# Designing a nanobody against Cas2

The target is the CRISPR-associated endoribonuclease Cas2 from Nanoarchaeota.

Target sequence: MQYKINMYAIVVYDVNVSRQNQIREFLRKYLYHVQRSVFEGEISPSSLYYMKKILQSYIGETDSLIIYVLRDKSCLMDKIVLGEDKDLQIY

Starting nanobody (both chains are numbered sequentially): EVQLVESGGGLVQPGGSLRLSCAASGGTFSENTYGWFRQAPGKEREFVAAIVVFFNVPAYADSVKGRFTISADNSKNTAYLQMNSLKPEDTAVYYCAKLHDDDVEDWGQGTLVTVSS

Predicted complex (target, then binder):
């Protein structure tokens, strides 16, 4: 394919403990789990739209969830990891 | 079930500008991706630009980066392609398209752009 429209998303959340597992399990379907409340990865436009809609339905009144949308992965100049790298699938 | 109507094509001198419009009807404009492809005589249809409307994220072919700008207006259900610094090799029929990720679901009728002295 001479063209591909893949974006890059970073999801960071601070939500009620009662909803944390639901959000984590849902995000694992689309993104890599890199920190306790941080997910990231490449994602198609249709998947990102669907993911945003479902996450919106999970969020309660006191919750905060932020999706940073980058045009593509190349918008990350570098990812600097200090300490243990936890982006392995077995997490 | 989506209809795409292109407009704005015409004859322009090298270095000139044109703005193409693609009016979409029959669907939810903000939930879709729209783009332009072009086809020069004797060549295959090639990708030019696309915009993921909901996220306002554009994508461009390398040959048009820095010269073309794609945008969308939700209030008018219309996508735009601003073409600046036009070159003779930009001469083609430009087709609006509705995209689902990497696939084209619907095509417009095409609008001719001619760049010539």
């Amino acid at each position: 394919m001479q063209y591909k429209i893949n974006m890059y998303a970073i999801v960071v959340y601070d939500v009620n403990v009662s909803r944390q597992n639901q959000i984590r399990e849902f995000l694992r379907k689309y993104l890599y789990h890199v920190q306790r409340s941080v997910f990231e990865g490449e994602i198609s436009p249709s998947s990102l739209y669907y993911m945003k809609k479902i996450l919106q339905s999970y969020i309660g009144e006191t919750d905060s969830l932020i999706i940073y949308v980058l045009r593509d992965k190349s918008c990350l100049m570098d990812k600097i990891v200090l300490g243990e790298d936890k982006d392995l699938q077995i997490y | 079930e989506v209809q795409l109507v292109e407009s704005g094509g015409g004859l322009v001198q090298p270095g000139g500008s044109l703005r193409l419009s693609c009016a979409a009807s029959g669907g939810t404009f903000s939930e879709n991706t729209y783009g332009w492809f072009r086809q020069a005589p004797g060549k295959e249809r090639e990708f030019v630009a696309a915009i993921v409307v909901f996220f306002n994220v554009p994508a461009y072919a390398d040959s048009v980066k820095g010269r073309f700008t794609i945008s969308a207006d939700n209030s008018k259900n219309t996508a735009y392609l601003q073409m600046n610094s036009l070159k003779p090799e930009d001469t083609a029929v430009y087709y609006c398209a509705k995209l689902h990720d990497d696939d084209v679901e619907d095509w417009g009728q095409g609008t001719l752009v001619t760049v010539s002295s």

All structures and binding outcomes here are computed predictions, not measurements.

## Step 1: P58→Q

With P58→Q in CDR2, predicted binding is improved. Glutamine, like the proline before it, only grazes target R71, but new contacts appear elsewhere: nanobody F37 meets target M1, and nanobody A50 meets target Y3. Releasing proline's backbone constraint may let the nanobody settle differently. This variant becomes the current lead.

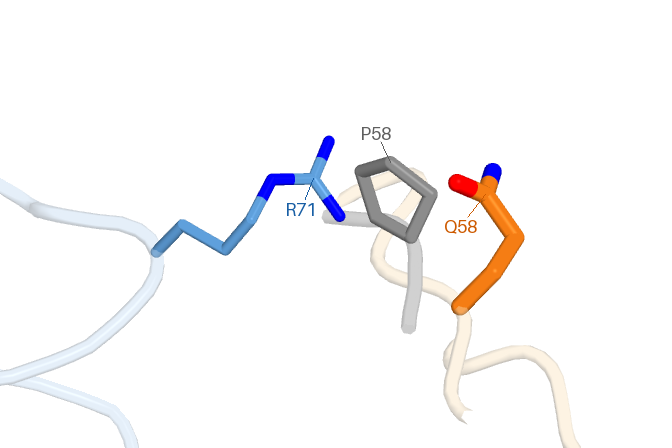
P58→Q near target R71, with the old side chain in gray, the new one in orange and target residues in blue. Dashes in these pictures mark polar contacts in a single prediction; some don't hold up in repeat predictions, and the text doesn't count them.

## Step 2: L99→S/H100→L/D102→F

The CDR3 mutations L99→S/H100→L/D102→F leave predicted binding sharply reduced. In the current lead, L99 packs against target Y3, H100 brushes target S46, and D102 lies at the edge of target M1 and Y3. The variant cannot be placed reliably, and the three effects cannot be separated.

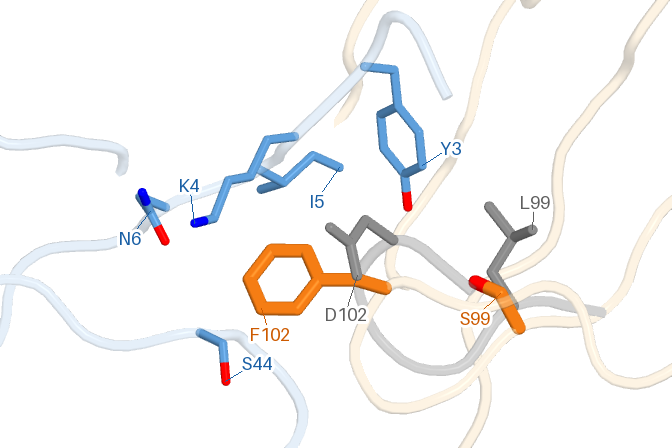
D102→F and L99→S overlaid on the earlier pose, with target Y3, K4, I5, N6 and S44.

## Step 3: F55→I

Predicted binding is essentially unchanged by F55→I in CDR2. Phenylalanine spans a hydrophobic patch of target M7, L48, Y49 and V69, whereas the smaller isoleucine keeps only M7. Nanobody E31 also loses its hydrogen bond to target Y49, but neighboring F54 picks up target L48, which may compensate. The current lead keeps F55.

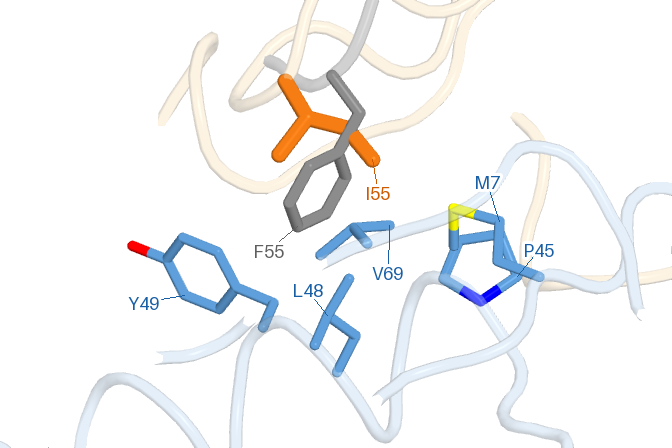
F55→I beside target M7, P45, L48, Y49 and V69.

## Step 4: D102→F

On its own, D102→F gives greatly reduced predicted binding. Where aspartate hardly reaches the target, phenylalanine packs against Y3, K4 and I5 and makes a backbone hydrogen bond to Y3. Meanwhile, nanobody A50, L99 and the D101 backbone lose their contacts with that tyrosine. This exchange does not readily explain so large a drop, and the variant is set aside.

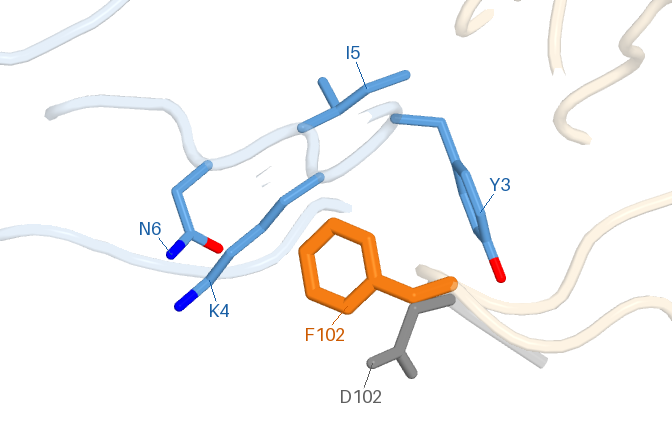
D102→F with target Y3, K4, I5 and N6.

## Step 5: F54→M

F54→M in CDR2 leaves predicted binding about where it was. The ring rests on target Y49 and K52; methionine retains Y49, while nanobody F55 takes over K52. A flexible hydrophobic side chain seems adequate with that aromatic neighbor, but offers no advantage, so F54 stays.

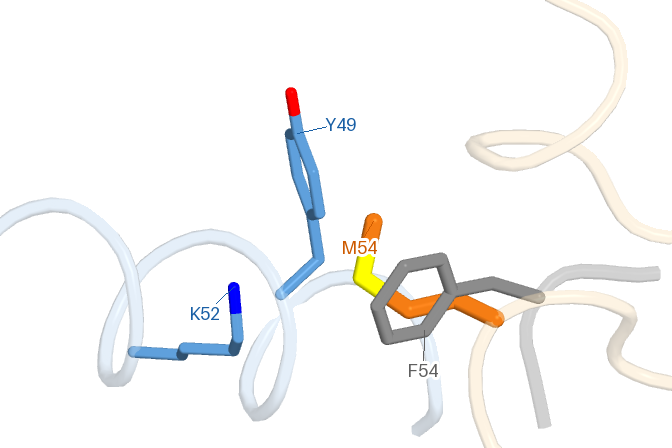
F54→M next to target Y49 and K52.

## Step 6: F55→R/A59→G

After F55→R/A59→G, predicted binding is heavily reduced and no dependable pose emerges. Arginine puts a charge where F55 covers the target's hydrophobic patch, and glycine removes the methyl group that touches target I5. Either loss of nonpolar packing could be responsible.

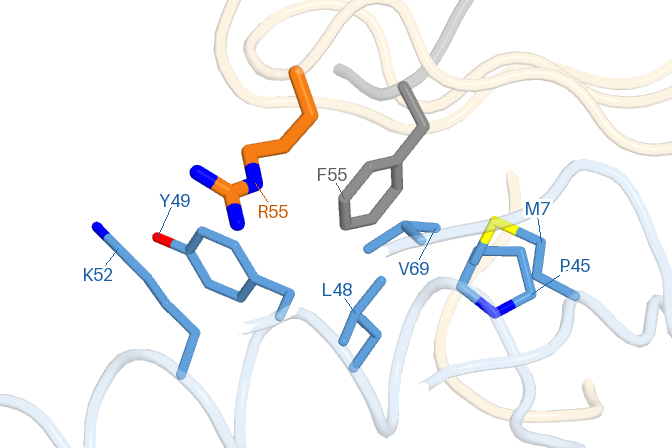
F55→R with target M7, P45, L48, Y49, K52 and V69.

## Step 7: D101→E

Predicted binding is reduced when CDR3 carries D101→E. Aspartate hydrogen-bonds to target S44 and S46, and also to the S46 backbone, near the start of a helix. Glutamate keeps the side-chain bonds but misses the one to the S46 backbone. Since the charge is the same, the extra methylene probably spoils a precise fit.

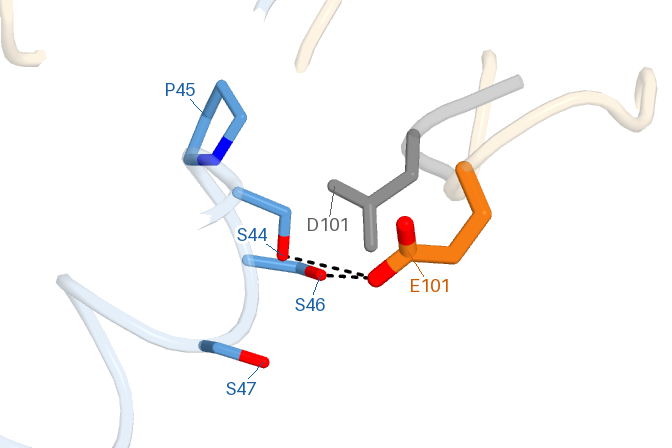
D101→E beside target S44, P45, S46 and S47.

## Step 8: D101→M

With D101→M, predicted binding is severely reduced, and the model finds no convincing placement. Methionine cannot reproduce the carboxylate's hydrogen bonds to target S44 and S46. Together with the glutamate result, this suggests that the site needs both the right length and good hydrogen-bond acceptors.

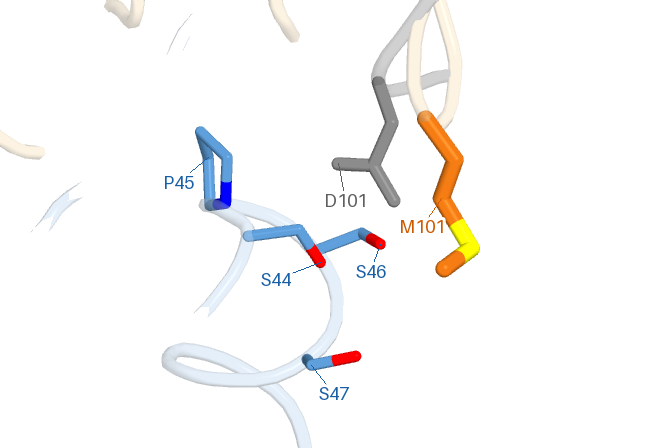
D101→M superimposed on the earlier pose, near target S44, P45, S46 and S47.

## Step 9: N56→S

The CDR2 mutation N56→S leaves predicted binding effectively unchanged. Neither asparagine nor serine makes a persistent contact with Cas2, which fits the indifference to this polar swap. The current lead retains N56.

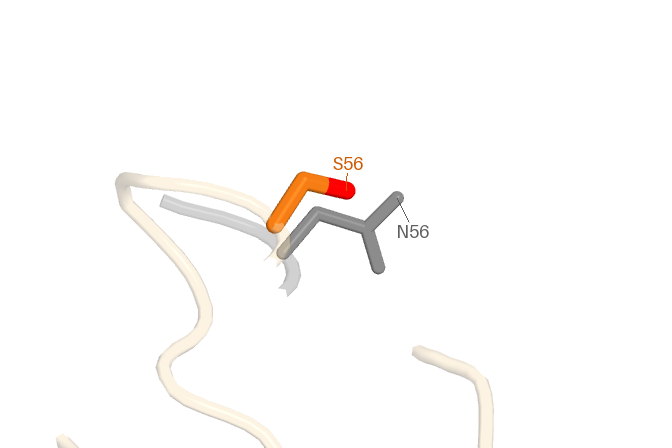
N56→S, with no target residue close enough to be drawn.

## Step 10: L99→Y/D101→E

For L99→Y/D101→E, predicted binding is strongly reduced. Tyrosine trades leucine's packing on target Y3 for a hydrogen bond to its backbone. E101 loses the hydrogen bonds that aspartate made and only skims target S46. D101→E alone costs less, so the bulkier residue at 99 may be disturbing the loop further.

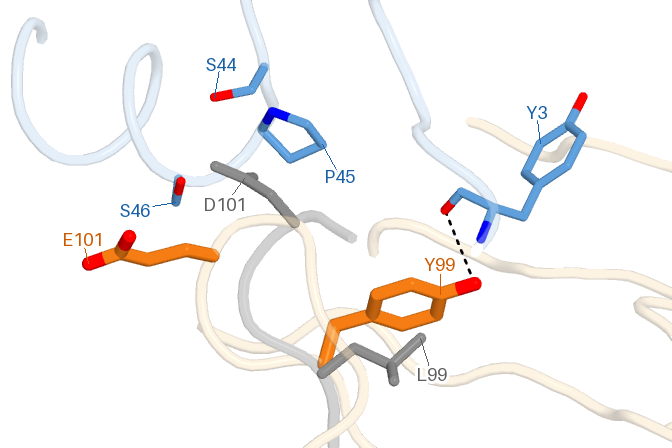
D101→E and L99→Y with target Y3, S44, P45 and S46.

## Step 11: A59→V/D102→F

Combining A59→V/D102→F gives improved predicted binding. Valine keeps alanine's contact with target I5 while offering more nonpolar surface. F102 packs on target K4, I5 and P45, where aspartate had no close contacts, and nanobody D103 gains a salt bridge to K4. Nanobody F37, A50 and V52 give up contacts with target M1, Y3 and I5, respectively.

D102→F alone was very costly in step 4, so its effect may depend on valine, perhaps through their shared partner I5. A59→V is not tested alone, which leaves its own contribution unknown. Both mutations enter the current lead.

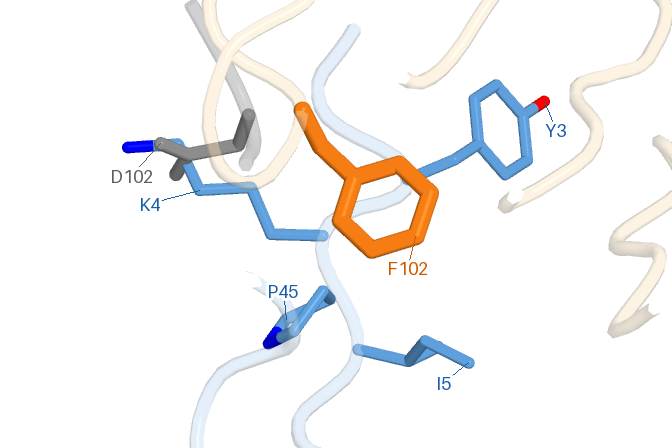
D102→F with target Y3, K4, I5 and P45, the old binder overlaid on the new pose.

## Step 12: F55→I/L99→M/H100→E

Predicted binding is improved by F55→I/L99→M/H100→E. I55 holds target M7 and L48 but releases Y49 and V69. As in step 3, nanobody F54 gains target L48 and nanobody E31 loses its hydrogen bond to Y49. M99 lightly touches target Y3, where leucine no longer had a stable contact, and E100 packs against target S46, which histidine only brushed.

F55→I was neutral earlier, hinting that the CDR3 mutations contribute, though none is isolated in this background. All three are carried forward.

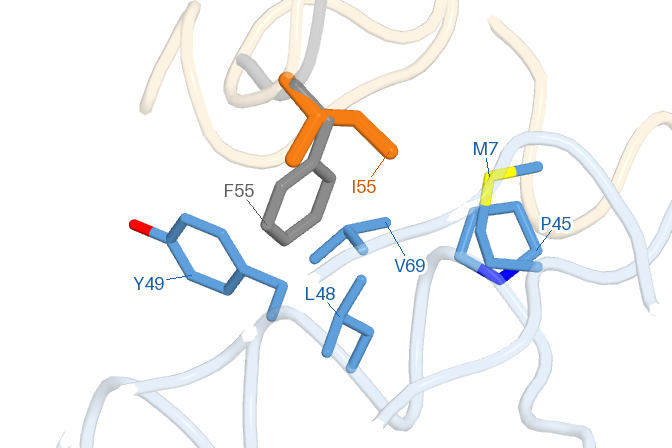
F55→I among target M7, P45, L48, Y49 and V69.

## Step 13: F54→N/I55→F/D103→N

With F54→N/I55→F/D103→N, predicted binding is markedly reduced and the pose becomes uncertain. N54 replaces the ring lying on target L48, Y49 and K52, while N103 removes the charge paired with target K4. Phenylalanine at 55 served in earlier leads, making the two asparagines the likelier causes.

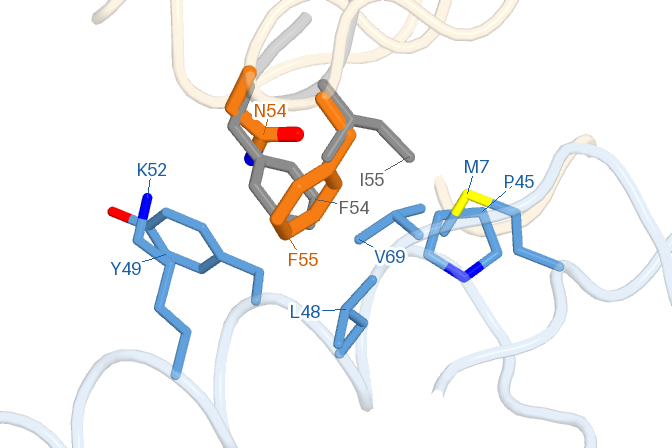
I55→F and F54→N with target M7, P45, L48, Y49, K52 and V69.

## Step 14: D101→K

D101→K results in drastically reduced predicted binding, with no well-defined complex. Lysine is long, positive and a hydrogen-bond donor, so it is a poor substitute for the short acceptor that engages target S44 and S46. All three replacements tried here point to a specific preference for aspartate.

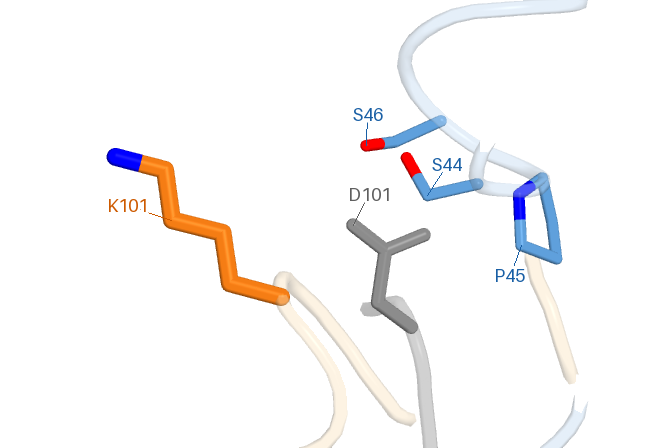
D101→K laid onto the earlier pose, beside target S44, P45 and S46.

## Step 15: T33→I/F54→M

Predicted binding is much reduced by T33→I/F54→M, and the nanobody cannot be positioned with confidence. T33 in CDR1 only grazes target P45, whereas F54 covers target L48, Y49 and K52. Methionine was tolerated in step 5, but F55 was then present to take over K52. Either the ring matters more beside I55, or isoleucine at 33 is disruptive; this pair cannot tell us which.

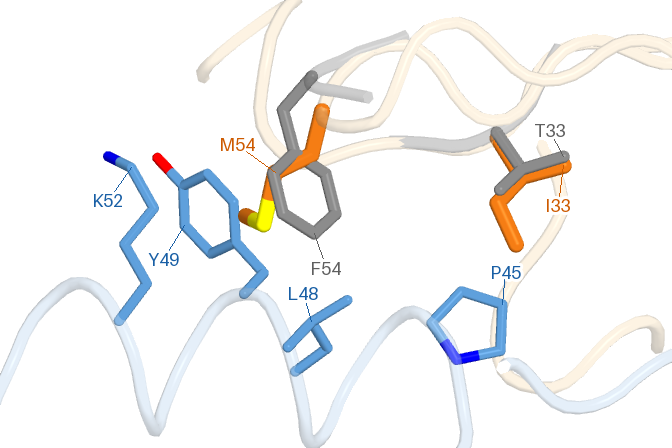
F54→M and T33→I placed on the earlier pose, with target P45, L48, Y49 and K52.

## Step 16: F54→H/V59→A

The pair F54→H/V59→A leaves predicted binding steeply reduced, without a credible pose. Histidine offers the target helix a smaller, more polar ring, and alanine trims the side chain that now packs on target Y3 and I5. The reversion also recreates the A59 and F102 pairing that fared poorly in step 4. Either mutation, or both, may be at fault.

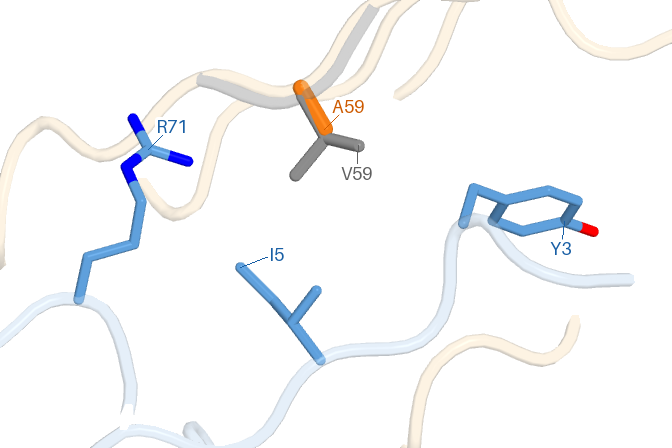
V59→A overlaid on the earlier pose, near target Y3, I5 and R71.

## Step 17: F54→N/V59→A/D103→N

Under F54→N/V59→A/D103→N, predicted binding is greatly reduced, and no reliable pose is found. The mutations remove the ring on the target helix, shrink the side chain against target Y3 and I5, and neutralize the partner of target K4. Each is a plausible cost, but their shares are unknown.

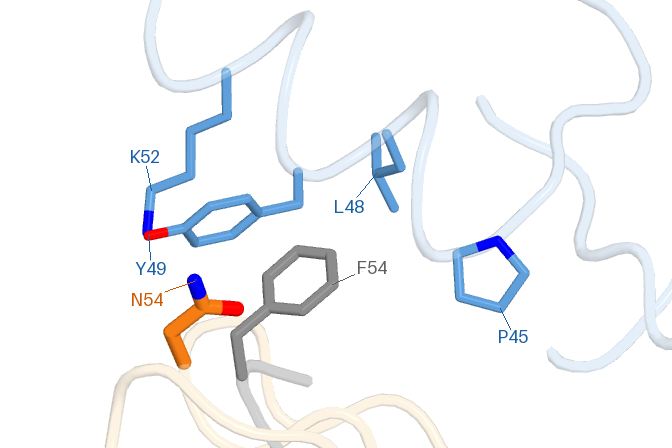
F54→N beside target P45, L48, Y49 and K52.

## The final design and what Cas2 favors

The best design comes from step 12 and carries F55→I/P58→Q/A59→V/L99→M/H100→E/D102→F. Its predicted binding is greatly improved over the start, although confidence in the modelled interface is only moderate.

Final nanobody: EVQLVESGGGLVQPGGSLRLSCAASGGTFSENTYGWFRQAPGKEREFVAAIVVFINVQVYADSVKGRFTISADNSKNTAYLQMNSLKPEDTAVYYCAKMEDFDVEDWGQGTLVTVSS

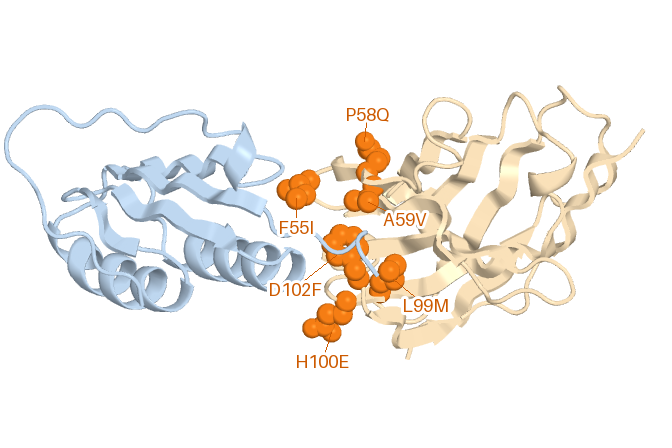
The final complex, with the target in pale blue, the nanobody in pale orange and side chains that differ from the start as orange spheres.

The clearest preference in the predictions is for aspartate at nanobody position 101, hydrogen-bonded to target S44 and S46. Next to it, E100 rests on S46.

On the target surface around M7, L48, Y49 and K52, the predictions favor hydrophobic CDR2 side chains: phenylalanine at 54, and isoleucine or phenylalanine at 55. Nanobody V52, V57 and E31 add packing on target P45, M7 and Y49, respectively, while the Q58 backbone hydrogen-bonds to target R71.

At the target's N-terminal segment, they favor V59 and F102 together, both packing on Y3 and I5. Framework F37 and F47 also contact Y3, and an acidic residue at 103 pairs with target K4.

They argue against lengthening, neutralizing or reversing the charge of D101, and against using F102 with alanine at 59. Polar or charged replacements at 54 and 55 and loss of the D103 charge also look unfavorable, though these were tested only alongside other mutations.